Side-chain substitutions in a minibinder against a bacterial GFA family protein

The target, a bacterial GFA family protein: MIKHQGGCHCGQIRFTTEYDPMLVSQCNCGRCRRLMGAVGIYTIYGSSDIEVTGESKSYDFMGGSGMPMHLHFCPECGTRTHAYADAFDGFMFLPIGAFDDNRELKPRIEYYRNYGLDWLSNDGCVEESFKEAAVVERMQALMENLDQRG

The starting design, a 65-residue minibinder: NRLKMKDEIQRKRLLLAYAINDGEDKEAEELIAQLKVLTKEYGNKLFTRSYETHKKIYKMKKAQR

The predicted pose of the binder on its target:
């Protein structure tokens, strides 16, 4: 049973999943701002939990980890639909803007808050805010709610 | 319960990737030890491969520091 779906603006790339995301995260770094427009807000899934159809092209670059990132976009309309990071093998990152029904896909964590746009505020949905990279000790209790996703 | 074990492995794999990325060696080593047991018990080929990949990334990054 499909729980979430989305795709690019022109519709030739689509994705479906039977699950809620493992996590929704916000990255405030300058790279994500440039790539995504204002801020990078991503769902995180195990790659095997997402079915993607259509033909994407990737923009490959070195991430903040020092390892490659692969940002997939629709070559017809430009929409960023999904990404992979070599440092996060087996996971897929999908921007919330690519989801058809995205108003409840709220970030629970954010990183690189020191580089964020101060006039862009959350309504209290962020439970852990990191000035720089994420700190795993603070994330563990938050991640335990994944047992309820689906 | 197999679904419960799948979700625990997925959560710990994601936490391991974060710990490696942030250079949290103590947390990474703890998660590696936990995942060794869980992935053997679960038996999924893709999860085992991903665990081994992250273990290799950890060793590479630690050696570069």

The site centred on a hydrophobic patch formed by target M22, I44, F88, F91, M139 and M143, bordered by charged residues including D49, D89, E137 and R149. Binder helix 1 lay across the patch, the following loop and helix 2 approached target V136 and E137, and helix 3 met the target around M67 and D89. All structures and effects on binding described here were computed, and confirming them would take experiments.

Each variant was made from the current lead, the best design up to that point, and compared with it. Mutations always refer to the binder.

Variant 1. Q10M/R13W scored below the starting design. In helix 1, methionine kept the contact of Q10 with target M22 and also reached F91. Tryptophan lay against target F91 as R13 had, but lost the hydrogen bond to the backbone of target D89. Binder E24 and S50 also lost hydrogen bonds to the target backbone, so the extra packing may not have repaid the polar contacts given up.

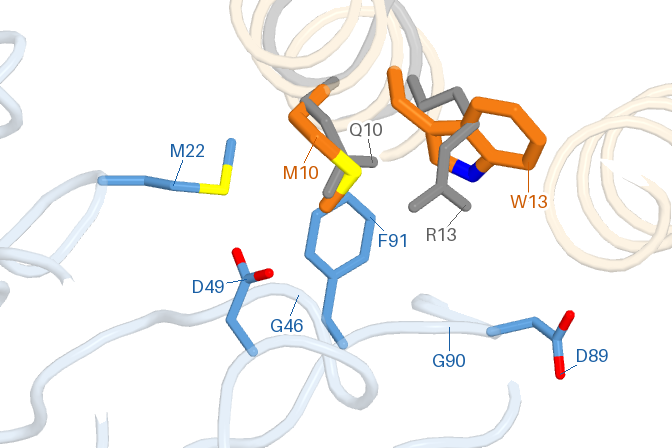
Q10M/R13W near target M22, D49, D89 and F91, with old side chains gray, new ones orange and target residues blue. Throughout, dashed lines are the polar contacts of just the one model drawn; some don't hold up in repeat predictions, and the text doesn't count them.

Variant 2. K6L/L14F was far inferior by the score. Leucine at position 6 gave up the salt bridge to target D49 and found no lasting partner. Binder L14 had sat in the middle of the patch, against target M22, I44, F88, F91 and M143. Phenylalanine added target F93 and M139, but binder Y18 lost its hydrogen bond to target Y111, suggesting that the larger ring disturbed the neighbouring fit.

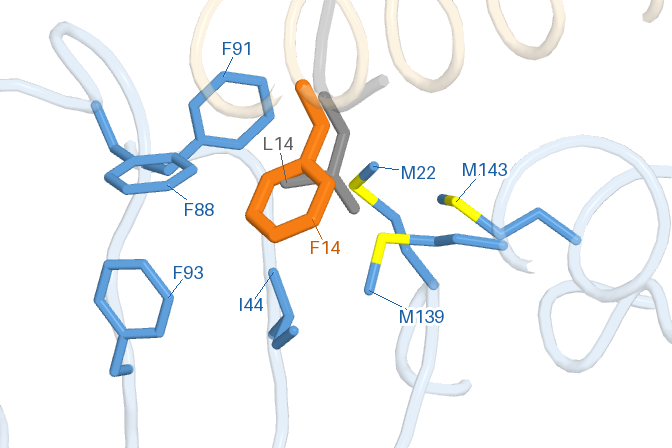
L14F among target M22, I44, F88, F91, F93, M139 and M143.

Variant 3. A17M/M60S scored far below the current lead, and no reliable complex was predicted. Binder A17 had rested against target F88, whereas M60 in helix 3 had made no consistent target contact. Methionine may have crowded the interface, or serine may have weakened the binder's own fold, but the effects could not be separated.

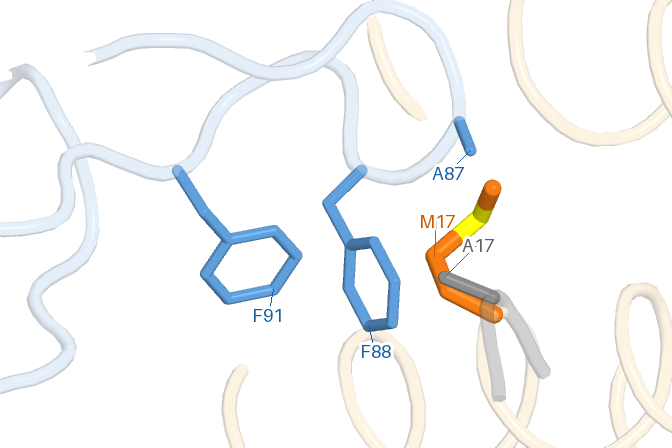
A17M beside target A87, F88 and F91.

Variant 4. With A17L/E24D, the design was inferior by the score. Leucine touched target F91 as well as F88, but binder R13, S50 and H54 each lost a hydrogen bond to the backbone of target A87 or D89, as though the added bulk had displaced that loop. In the binder's own loop, the shorter aspartate still touched target V136 but no longer bonded to its backbone.

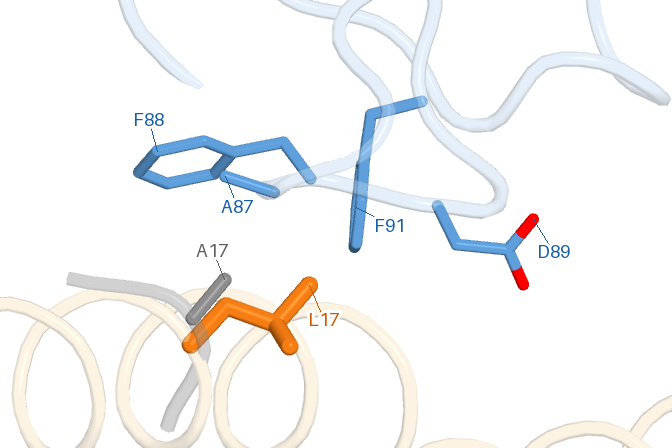
A17L with target A87, F88, D89 and F91.

Variant 5. The helix 3 pair H54M/I57F scored far below the current lead. Histidine had hydrogen-bonded to the backbone of target A87 and D89, whereas methionine, lacking its polar ring, made no stable contact. Phenylalanine kept the contact of I57 with target M67 and added A87, although binder K61 lost its own contact with M67. Removing the histidine anchor plausibly contributed to the decline.

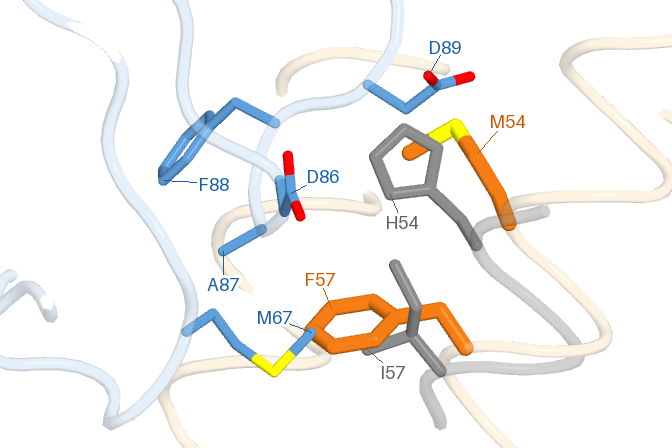
H54M/I57F near target M67, A87, F88 and D89.

Variant 6. L14H/I57T proved far inferior by the score, and the binder could not be placed with confidence. Both mutations put polar groups where aliphatic side chains had covered nonpolar surface, L14 on the central patch and I57 on target M67. Burying such groups without hydrogen-bond partners is costly, which may explain the result.

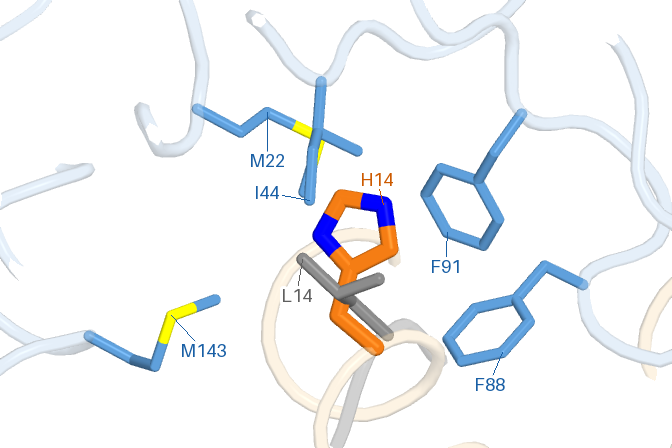
L14H laid onto the current lead's pose, among target M22, I44, F88, F91 and M143.

Variant 7. L14I/E27K scored below the current lead. Isoleucine, which branches closer to the backbone than leucine, retained target F88, F91 and M143 but lost M22 and I44. In helix 2, lysine removed a negative charge near target E137, touched V136 and hydrogen-bonded to Q140. These apparent gains at the rim seem to have been outweighed by poorer filling of the centre.

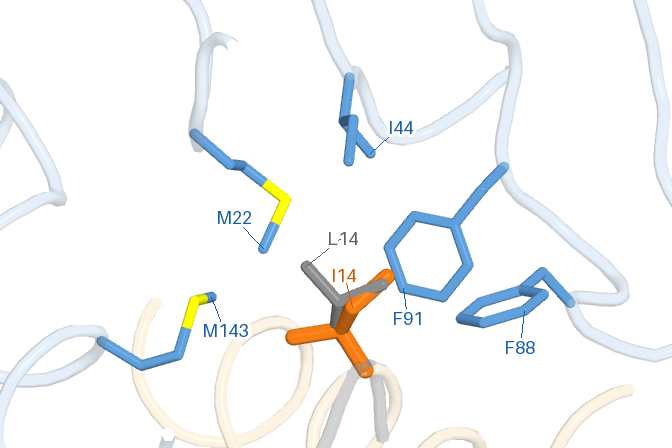
L14I with target M22, I44, F88, F91 and M143.

Variant 8. By the score, D22E/H54N was inferior. At the end of helix 1, glutamate settled against target A133, which the shorter aspartate had only grazed. Asparagine, although polar, reproduced neither of the hydrogen bonds from H54 to the backbone of target A87 and D89. Position 54 thus appeared to need the reach and geometry of histidine as well as its polarity.

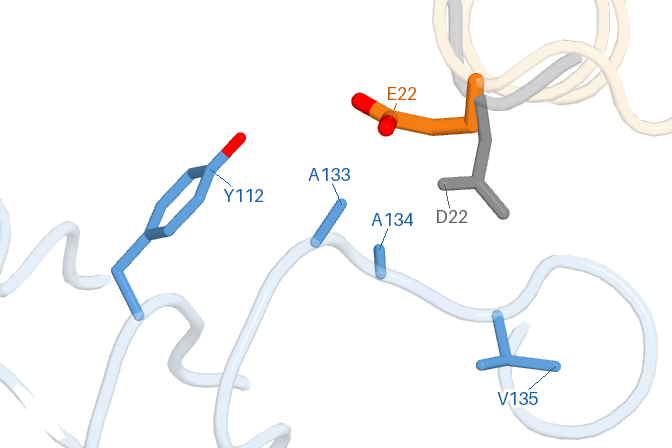
D22E beside target Y112, A133, A134 and V135.

Variant 9. Q10W/L14V scored far below the current lead and yielded no dependable binding arrangement. Both original side chains had touched target M22. Valine probably underfilled the space occupied by L14, and tryptophan may have been too bulky one helical turn away, but there were no reliable contacts against which to check either idea.

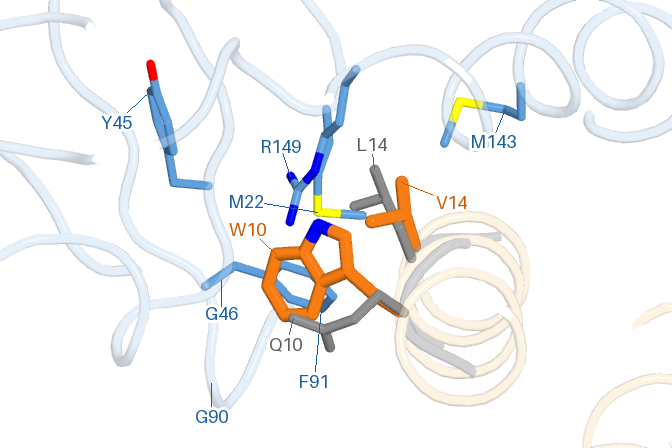
Q10W/L14V laid onto the current lead's pose, near target M22, F91, M143 and R149.

Variant 10. The adjacent mutations A17M/Y18L made the design far inferior by the score. Methionine touched only target F88, as alanine had. Leucine preserved the contacts of Y18 with target F88 and M139 and added V136, but lost A134 and Y111, including the hydrogen bond to Y111. Binder L14 also parted from target M143, suggesting that the disturbance spread into the central patch.

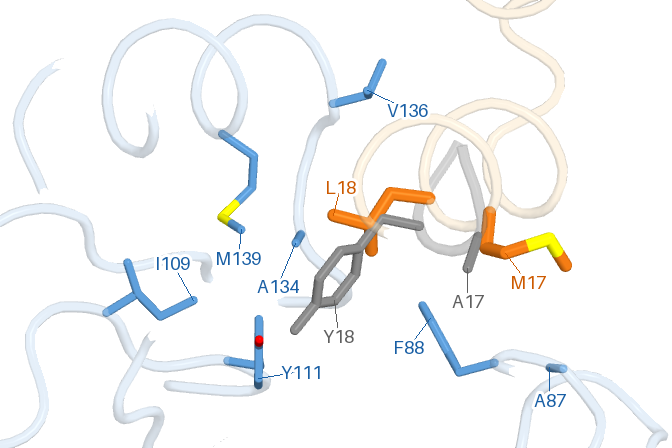
A17M/Y18L among target F88, Y111, A134, V136 and M139.

Variant 11. R11F/E27T scored above the starting design and became the current lead. In helix 1, phenylalanine retained target M143 and L146, gave up E144 and added M22 and R149, plausibly extending the hydrophobic interface. Threonine rested on target V136 and removed the like charge near E137. Binder Q10 gained hydrogen bonds to target D49 and R149, and binder K6 one to target Y19, while binder R13 and E24 lost theirs to the target backbone. Both mutations were carried forward, their separate contributions unknown.

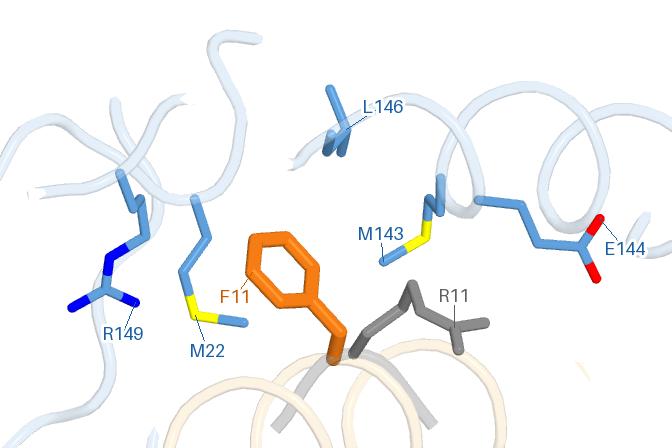
R11F near target M22, M143, E144, L146 and R149.

Variant 12. L14S/L15R scored far below the new lead, with no trustworthy model of the complex. Binder L14 had filled the central patch, and L15 had covered target M139, Q140 and M143. A small hydroxyl-bearing side chain and a charged one would be expected to suit this largely nonpolar surface poorly.

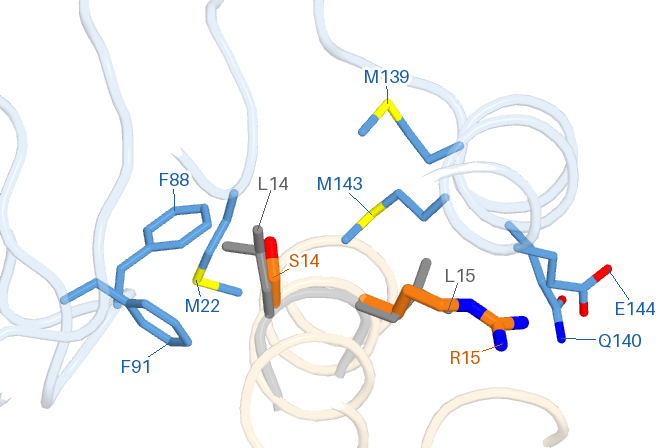
L14S/L15R laid onto the current lead's pose, with target M22, F88, F91, M139, Q140 and M143.

Variant 13. K6R/L14Y was far inferior by the score. Arginine preserved the salt bridge to target D49, although it lay against Y19 without the earlier hydrogen bond. Tyrosine reached target F93 and M139 but lost M143, and binder Q10 lost contact with target M22 and its bond to R149. As with phenylalanine, a ring at position 14 touched more residues but apparently unsettled its neighbours.

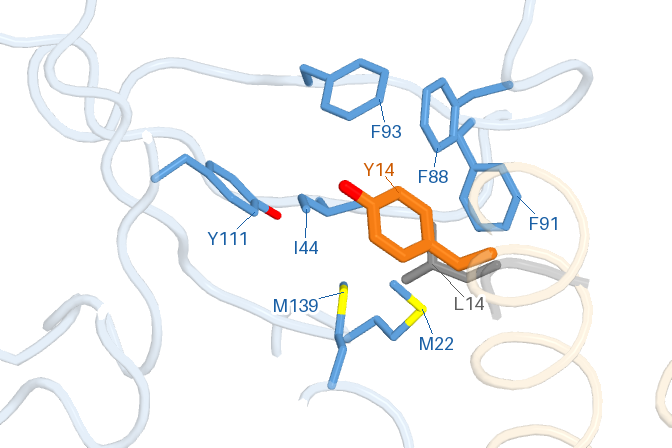
L14Y among target M22, I44, F88, F91, F93 and M139.

Variant 14. D7F/R13L was superior by the score, and both helix 1 mutations joined the current lead. Aspartate had only brushed target R149, whereas phenylalanine lay against Y19 and R149 and hydrogen-bonded to the latter through its backbone. An aromatic ring can pair well with the flat groups of tyrosine and arginine. Leucine kept the contact of R13 with target F91 without placing a charge beside that ring. Either change, or both, could have produced the gain.

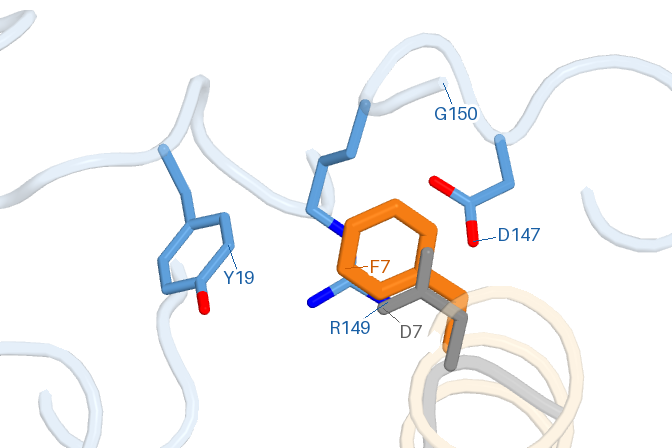
D7F beside target Y19, D147, R149 and G150.

Variant 15. Q10I/E24R scored far below the current lead. Arginine turned a like-charge approach to target E137 into a salt bridge. Isoleucine, however, while touching target M22 and F91, could not make the hydrogen bonds of Q10 to target D49 and R149. Binder F7, F11 and L14 each lost an interaction too, so the new ion pair probably counted for less than the disruption along helix 1.

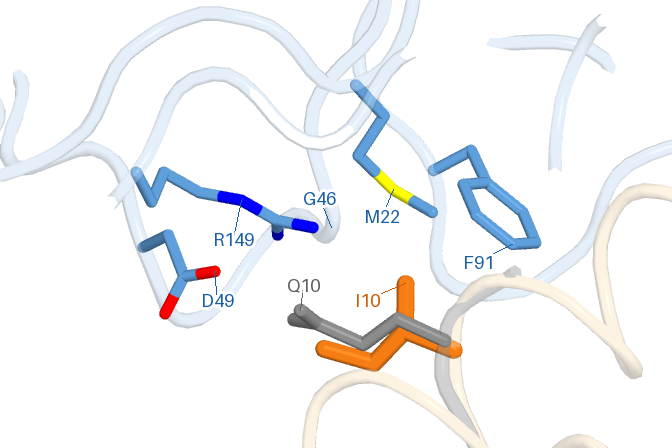
Q10I with target M22, D49, F91 and R149.

Variant 16. Introducing F7R/I57W left the design inferior by the score. Arginine lost the contact of F7 with target Y19 and only skimmed R149, which carries the same charge. Tryptophan kept target M67 and added A87, but binder K61 lost its hydrogen bond to the backbone of target S65. Either set of losses could have mattered.

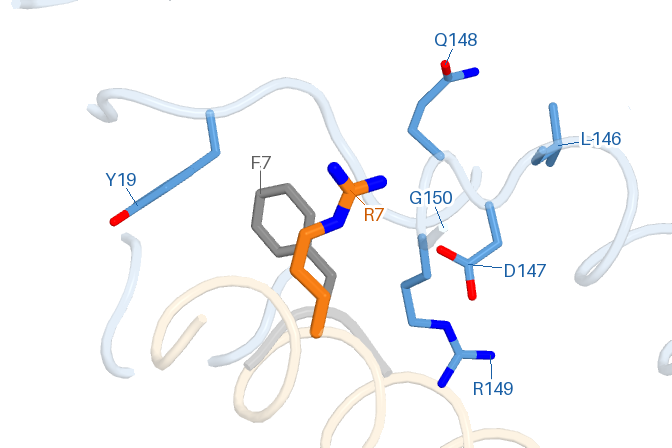
F7R near target Y19, D147 and R149.

Variant 17. K6M/D22S scored about level with the current lead and was not carried forward. Methionine touched target Y19 but gave up the hydrogen bond to it and the salt bridge to D49. Serine, like D22 before it, made only marginal contact near target A134. Unless the two effects cancelled, neither binder charge contributed much to predicted binding.

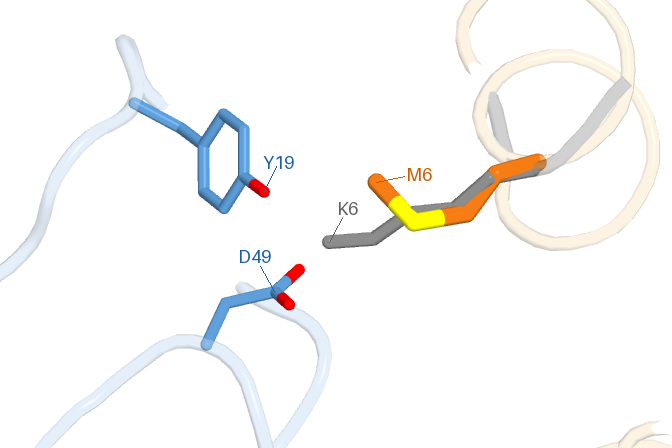
K6M beside target Y19 and D49.

The best design overall was variant 14, carrying D7F/R11F/R13L/E27T. It scored far above the starting design, and its interface was predicted with confidence.

Its sequence: NRLKMKFEIQFKLLLLAYAINDGEDKTAEELIAQLKVLTKEYGNKLFTRSYETHKKIYKMKKAQR

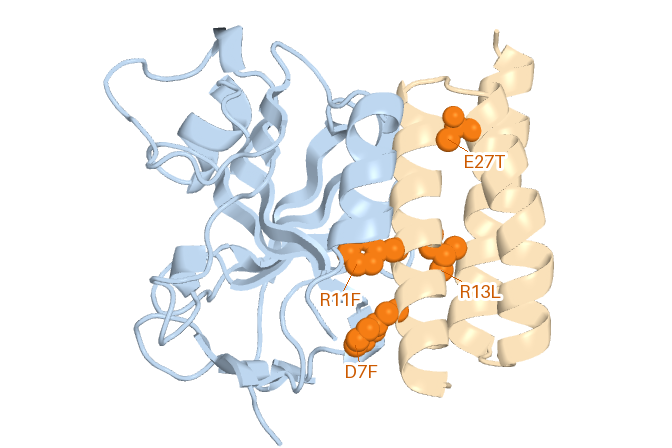
The final complex, with the target pale blue, the binder pale orange and the side chains of D7F/R11F/R13L/E27T as orange spheres.

Because every variant carried two mutations, the preferences at individual positions remain inferences. The predictions favoured a largely hydrophobic face on binder helix 1, built around leucine at position 14 and flanked by L15, a small A17 against target F88, and Y18 bonded to target Y111. They favoured extending that face with phenylalanines at positions 7 and 11, toward target Y19, M22 and R149, together with leucine at 13 and an uncharged threonine at 27 in helix 2. Polar side chains were preferred where they had specific partners: binder Q10 for target D49 and R149, and binder H54 for the backbone of target A87 and D89, with binder I57 covering target M67 nearby.

The predictions disfavoured variants with aromatic, polar or beta-branched residues at binder position 14, added bulk at 17, nonpolar residues at 10, or replacements for Y18, H54 or I57. Binder positions 6 and 22 appeared more tolerant, and extra contacts at the rim did not make up for a disturbed centre.